User: How does a nanobody grip a site where exposed greasy side chains sit among charges and glycine-rich loop backbone? The target is the biotin carboxyl carrier protein subunit of acetyl-CoA carboxylase from Haematobacter.

Target sequence: MIEPAQIRELARFAAARQVTQLEISMGEESVILRLPARRPTAEPPVTPATSAPVVVKSPAFGRFQNTHAGDRVMEGAILGHVRLDTLLVPVRAPLAGCVADLPKDGAIIGFGDVVTTIQPEATC

Starting nanobody: QVQLVESGGGLVQAGGSLRLSCVVSGSVSHVLYTGWYRQAPGKQRELVAAILSSGRTDYVDSVKGRFTISKDNAKKTVYLQMNSLKPEDTADYFCNLVYYSPGEIKVWGQGTQVTVSS

Predicted complex (target, then binder):
Amino acid sequence: MIEPAQIRELARFAAARQVTQLEISMGEESVILRLPARRPTAEPPVTPATSAPVVVKSPAFGRFQNTHAGDRVMEGAILGHVRLDTLLVPVRAPLAGCVADLPKDGAIIGFGDVVTTIQPEATC
Amino acid sequence: QVQLVESGGGLVQAGGSLRLSCVVSGSVSHVLYTGWYRQAPGKQRELVAAILSSGRTDYVDSVKGRFTISKDNAKKTVYLQMNSLKPEDTADYFCNLVYYSPGEIKVWGQGTQVTVSS
Repeated sequence: MIEPAQIRELARFAAARQVTQLEISMGEESVILRLPARRPTAEPPVTPATSAPVVVKSPAFGRFQNTHAGDRVMEGAILGHVRLDTLLVPVRAPLAGCVADLPKDGAIIGFGDVVTTIQPEATC
Repeated sequence: QVQLVESGGGLVQAGGSLRLSCVVSGSVSHVLYTGWYRQAPGKQRELVAAILSSGRTDYVDSVKGRFTISKDNAKKTVYLQMNSLKPEDTADYFCNLVYYSPGEIKVWGQGTQVTVSS
């Protein structure tokens, strides 16, 4: 049984990292936490004229689960997950564009480490 | 305020050994993990080894079997034992600590240079 205190700690952890959904699995039990989204980027960091790559940093320590196929992503697409024990933290694309190489499945990733870069769509 | 001081770097021949130390000063609770990173000239900093608060360790594939991370809580020190050193291990080595207070805080040391001659 997942205890309420653990759920609260994970929700606080996720909210601090702007994670909007967590799935926690323990045997046959699972809990999905849906957290309030950060204010949608109605004025996204869309820099229409800029071609500068955007760095995507890891939101957590763990092992990278590479589930992305292809070289292009839409804004908000899941690039993969960082797994620590039963916690899966999604790594999301902050904008549409061409994604550089992602870490291999199972790669060790630290908090704040570079996961990849995304070249904005205008230049790819 | 938490500070990290690395020591133990130097020049060593290929096949040799070095032991890096990272002394944690200041008061810290709820440590999530301590890690050793390295950065060779012109390359990105990479995580080499990590030790979690539970004592679990993990390593990048290129150093498995050669490097061992350990900690001594009484001395507030984290070690990286590096054996069978190769020229490609030449880099600046950085100690990194991540703890919770509130929110995750990441602290770096100043680095210590390791040079492995062929």

Expert: It has to cover the nonpolar patches while giving nearby polar groups partners in place of water. The target presents Phe61, Leu84, Ile108 and Phe111 among the charged Arg63, Asp85 and Asp113. All structures and outcomes here are computed, and none is measured. Numbering runs sequentially along each chain, without an antibody scheme.

User: The first trial changes the binder's Asp58 to Gly and Lys106 to Arg. What happens?

Expert: Asp58, in CDR2, forms a salt bridge with target Arg63 and rests against Ile108. Lys106, in CDR3, pairs with target Asp113 and hydrogen bonds to the Phe111 backbone. The variant ranks far lower than the start, with no reliable pose. Glycine forfeits a charge pair, a plausible cost, but the replacements are not tested separately.

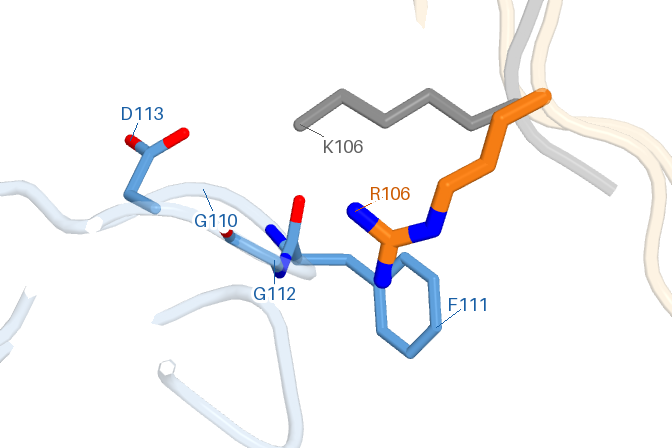
Lys106 to Arg, overlaid on the earlier pose near target Phe111 and Asp113, with the old side chain gray, the new one orange and target residues blue. The close-ups each come from a single predicted structure, whose polar contacts are dashed; the text goes by what most predictions agree on, which may be fewer bonds.

User: What about Gly103 to Trp?

Expert: This CDR3 glycine makes no lasting contact with the target. The replacement is disfavored by the calculation, and the binder's placement becomes uncertain. The loop may need glycine's flexibility or lack room for an indole.

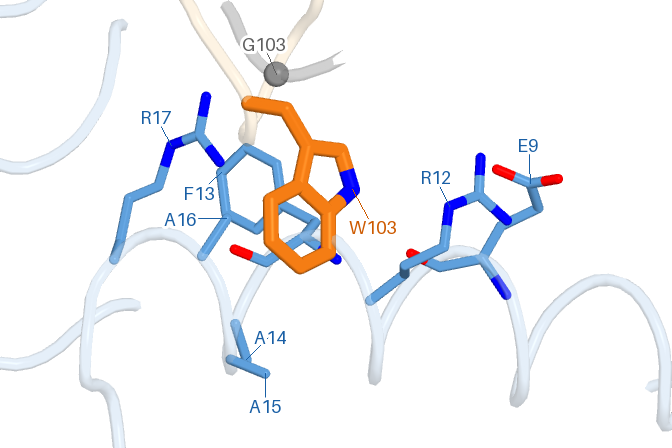
Gly103 to Trp, overlaid on the earlier pose near target Phe13 and Arg17.

User: And Ala50 to Pro?

Expert: Ala50, in CDR2, sets its methyl against target Phe61. Proline is predicted to be damaging. No dependable pose emerges, perhaps because proline's ring and missing amide hydrogen distort the binder's strand.

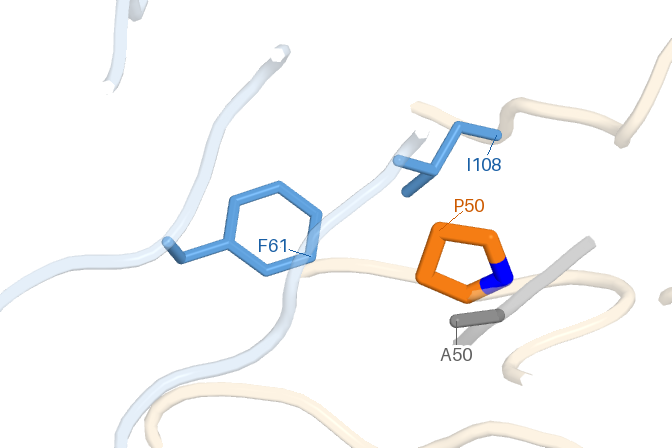
Ala50 to Pro beside target Phe61 and Ile108.

User: How does Tyr33 to Ile fare together with Lys106 to Arg?

Expert: Tyr33, in CDR1, lies against target Phe61 and hydrogen bonds to the Phe111 backbone, which Lys106 also engages alongside Asp113. The pair is predicted to bind far worse, and the pose is unresolved. Isoleucine has neither ring nor hydroxyl, though its share of the loss is unknown.

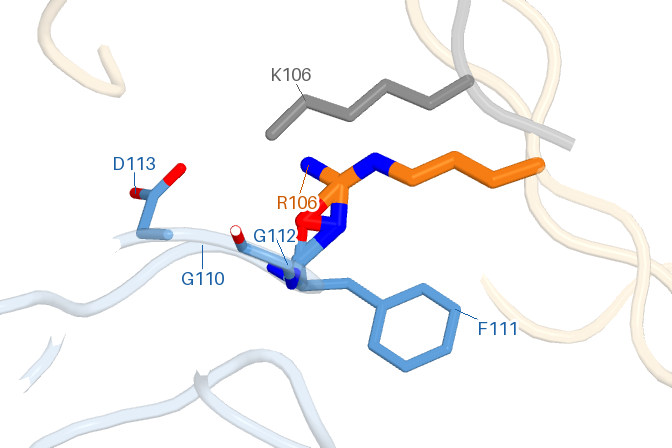
Lys106 to Arg beside target Phe111, Gly112 and Asp113.

User: What does Ser54 to Tyr do?

Expert: Ser54, in CDR2, has no steady partner on the target. Tyrosine is favored by the calculation and joins the running best. It hydrogen bonds to target Asp85, probably because the longer side chain spans a gap that serine cannot.

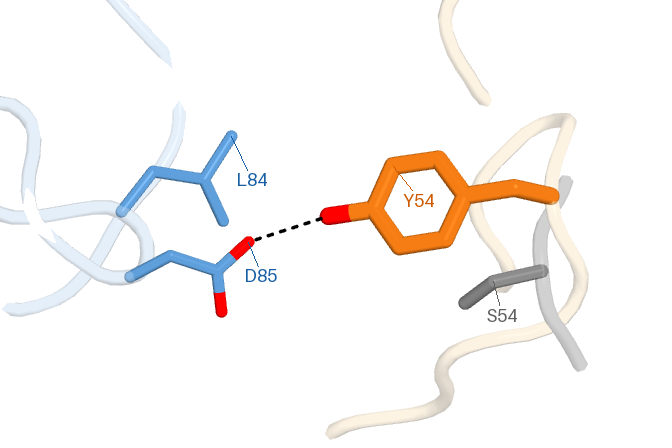
Ser54 to Tyr beside target Leu84 and Asp85.

User: And nearby, Arg56 to Glu?

Expert: Arg56, also in CDR2, leans on target Leu84 and forms a salt bridge with Asp85. Glutamate ranks far below the running best and leaves no trustworthy pose. Reversing the charge likely turns attraction to that aspartate into repulsion.

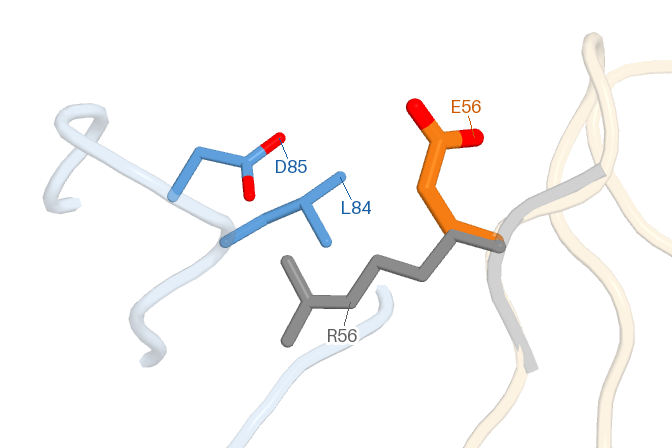
Arg56 to Glu, overlaid on the earlier pose near target Leu84 and Asp85.

User: What comes of Tyr59 to Asp?

Expert: Tyr59, in CDR2, hydrogen bonds through its backbone to target Arg63. The variant is predicted to bind worse. That bond survives and binder Val98 gains contact with target Phe111, but binder Asp61 loses its salt bridge to Arg63. The tyrosine ring may help hold this stretch of the binder in shape.

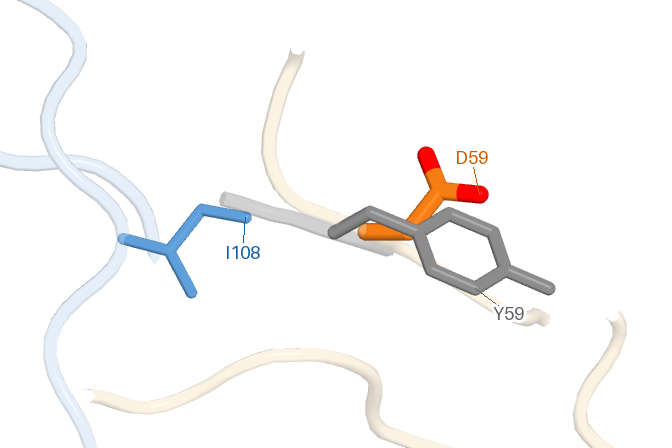
Tyr59 to Asp near target Ile108.

User: How about Tyr33 to Glu?

Expert: In the running best, Tyr33 touches target Phe61 and Phe111 and bonds to the latter's backbone. Glutamate is predicted to be tolerated, ranking about level, so tyrosine stays. Glu33 keeps only the Phe61 contact, and binder Tyr54 loses its bond to target Asp85. New packing by binder Asp58 on target Phe61 and binder Val98 on target Phe111 may compensate.

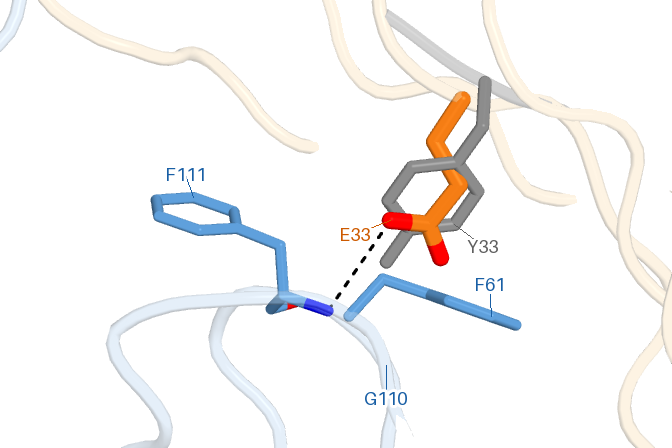
Tyr33 to Glu near target Phe61 and Phe111, with the old binder overlaid on the new pose.

User: What if Tyr33 goes to Phe and Tyr54 to Leu?

Expert: These tyrosines hydrogen bond to the target's Phe111 backbone and Asp85, respectively, and Tyr33 also meets both target phenylalanines. The combination is strongly disfavored, with no credible pose. Neither new side chain can hydrogen bond, which may explain the drop without showing which loss matters more.

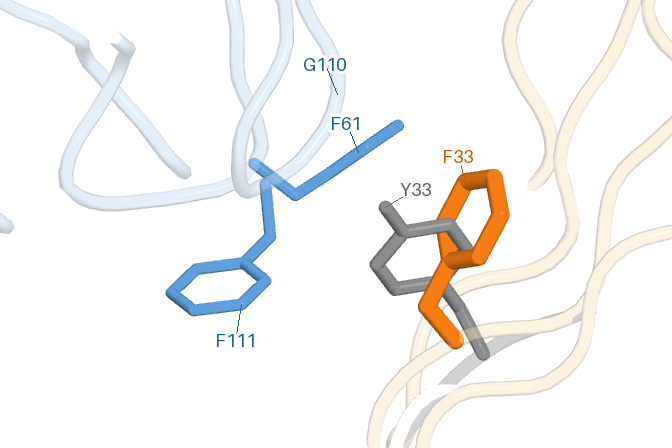
Tyr33 to Phe, overlaid on the earlier pose near target Phe61 and Phe111.

User: What happens with Glu104 to Leu?

Expert: Glu104, in CDR3, lies against target Phe111 and Arg17, forming a salt bridge with the arginine. Leucine is predicted to be advantageous and is carried forward. It gives up Arg17 but stays on Phe111, where binder Val98 now joins it. Nonpolar cover for that ring seems worth more than the charge pair.

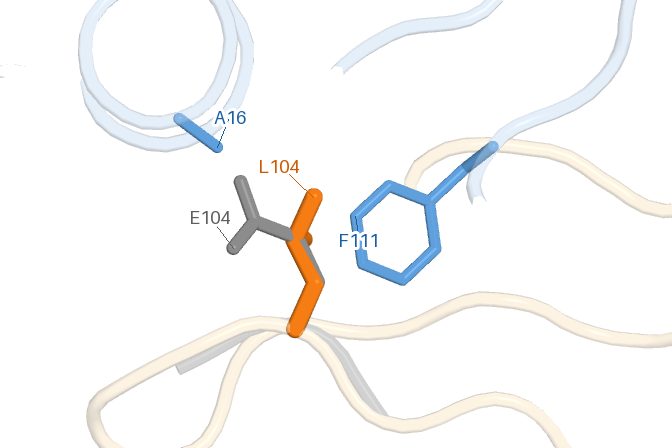
Glu104 to Leu near target Ala16 and Phe111, with the old binder overlaid on the new pose.

User: And Ala50 to Trp with Arg56 to Asn?

Expert: Ala50 touches target Phe61, while Arg56 engages target Leu84 and Asp85. This variant ranks far lower. Trp50 reaches target Phe61 and Gly62, but Leu47 in the binder's framework comes off Phe61, and Asn56 finds no stable contact. Crowding and the lost salt bridge could both contribute.

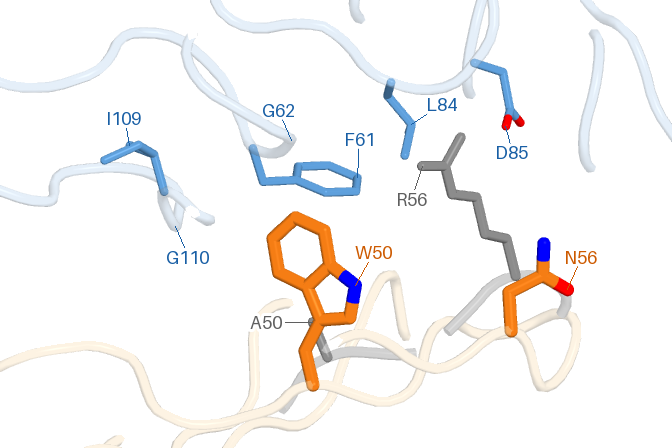
Ala50 to Trp and Arg56 to Asn near target Phe61, Gly62, Leu84 and Asp85.

User: How do Tyr33 to His and Leu104 to Trp compare?

Expert: Both old residues touch target Phe111, with Tyr33 also bonding to its backbone and meeting Phe61. The ranking is essentially unchanged, and neither replacement is kept. His33 retains the hydrogen bond and the Phe61 contact, while Trp104 covers Phe111. Binder Leu32 and Leu47 pick up target Phe111 and Ile109, respectively. The new residues appear to do much the same jobs as the old.

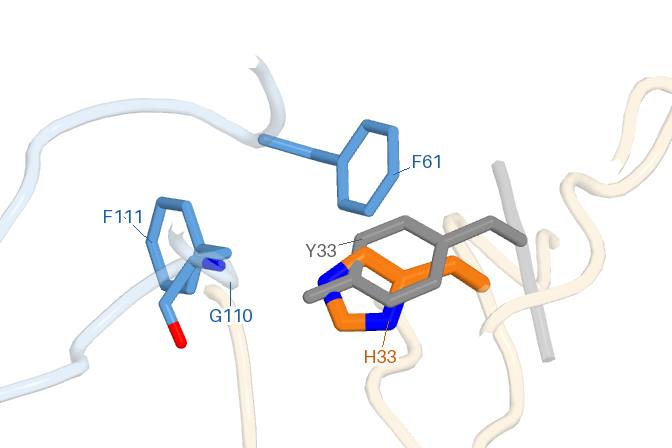
Tyr33 to His beside target Phe61, Gly110 and Phe111.

User: What about Tyr59 to Thr?

Expert: Tyr59 contributes its backbone bond to target Arg63. Threonine is disfavored by the calculation. It only grazes target Arg63 and Ile108. Binder Lys106 gains packing on target Phe111, but binder Arg56 and Val60 slip off target Leu84 and Ile108. As with aspartate, losing the ring may unsettle the neighboring binder residues.

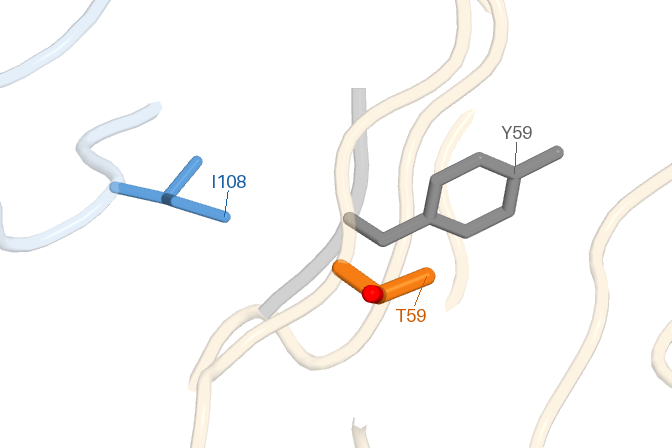
Tyr59 to Thr near target Ile108.

User: And Tyr33 to Phe on its own?

Expert: This removes just the hydroxyl from the residue that contacts both target phenylalanines and bonds to the Phe111 backbone. It is predicted to bind worse. Phe33 touches target Phe61, Gly110 and Phe111 without that bond. Binder Leu104 shifts from target Phe111 to Phe13, binder Leu52 leaves target Leu84, and binder Tyr54 meets target Gln6. Since glutamate is tolerated without the bond, the position may simply prefer a polar group.

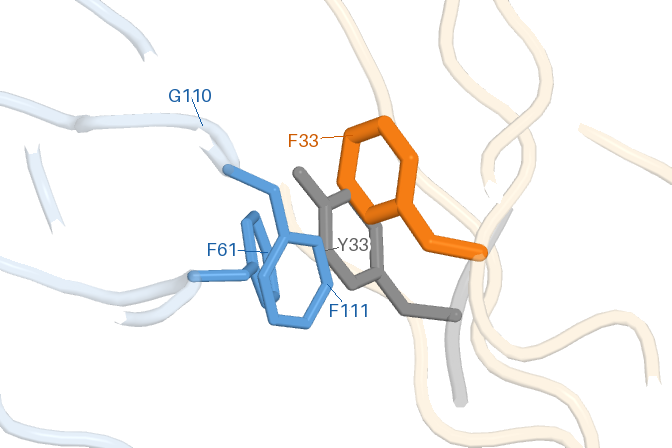
Tyr33 to Phe beside target Phe61, Gly110 and Phe111.

User: What does Tyr100 to Glu do?

Expert: Tyr100, in CDR3, has no persistent target contact. The replacement is predicted to be severely damaging, and no convincing pose is found. Contacts do not explain this, although the ring might support the loop's shape.

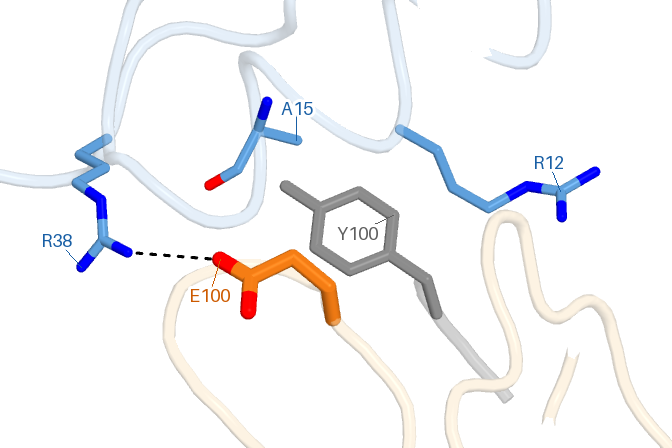
Tyr100 to Glu near target Arg12, Ala15 and Arg38.

User: How does Ala50 to Phe fare?

Expert: Ala50 sits against target Phe61, as does binder Leu47. Phenylalanine ranks lower. It touches target Gly62 and Ile108 instead, while Leu47 moves from Phe61 to target Ile109. As with tryptophan, a large ring seems to disrupt the fit around Phe61.

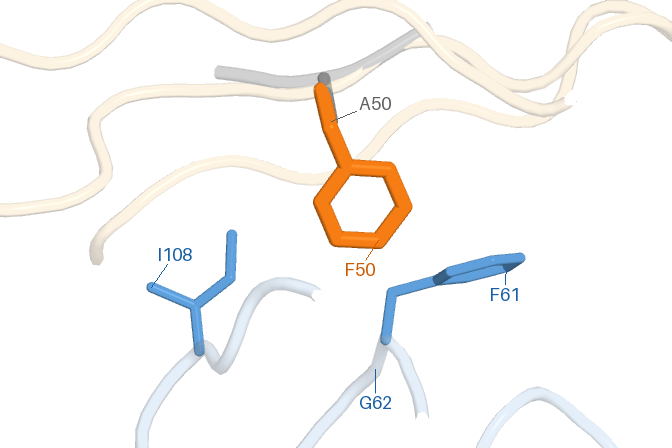
Ala50 to Phe beside target Phe61, Gly62 and Ile108.

User: And Leu52 to Gln with Lys106 to Arg?

Expert: Leu52, in CDR2, contacts target Phe61 and Leu84, while Lys106 engages target Asp113 and the Phe111 backbone. The pair is predicted to bind better and becomes the running best. Gln52 keeps both of leucine's contacts. Arg106 retains the salt bridge, lies against target Phe111 and Gly112, and hydrogen bonds to both their backbones. Binder Asp58 gains target Phe61, although target Arg63 loses its pairing with binder Asp61 and sits near the like-charged binder Arg56.

Arginine's broad guanidinium plausibly suits this loop, but neither replacement can take sole credit. Its earlier poor showings may reflect the replacements that accompanied it.

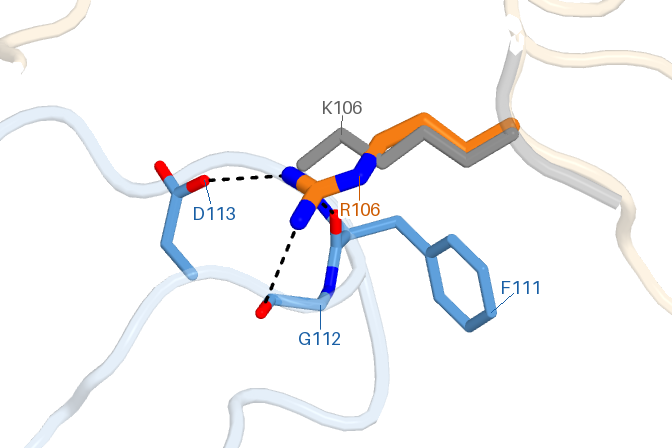
Lys106 to Arg beside target Phe111, Gly112 and Asp113.

User: Which design is best overall?

Expert: The one combining Leu52 to Gln, Ser54 to Tyr, Glu104 to Leu and Lys106 to Arg. It ranks far above the start and has a confidently modelled interface.

Final nanobody: QVQLVESGGGLVQAGGSLRLSCVVSGSVSHVLYTGWYRQAPGKQRELVAAIQSYGRTDYVDSVKGRFTISKDNAKKTVYLQMNSLKPEDTADYFCNLVYYSPGLIRVWGQGTQVTVSS

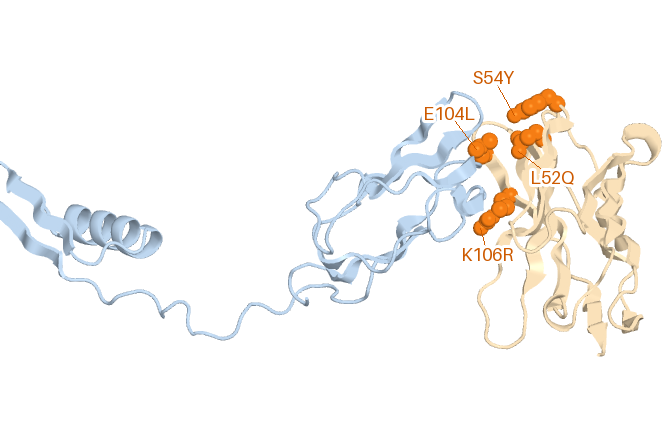
The final complex, with the target pale blue, the binder pale orange and side chains that differ from the start as orange spheres.

User: What does this target want from a binder?

Expert: The predictions favor close cover of its two central phenylalanines, ringed by polar partners. Around target Phe61, the binder offers Leu47, Gln52, a small Ala50 and a polar-tipped residue at 33, such as tyrosine. Target Phe111 suits nonpolar company from binder Val98 and Leu104.

At the edges, the favored design meets target Asp85 with the donor Tyr54 and the positive Arg56, and target Arg63 with the negative Asp58. Target Asp113 takes framework Tyr37 and a positive residue at binder position 106, where arginine also reaches the loop backbone.

The calculations argue against proline or large rings at binder position 50, a negative charge at 56, and phenylalanine at 33. They also favor keeping binder Tyr59, Tyr100 and Gly103, whose value may lie in shaping the binder more than in side-chain contact with the target.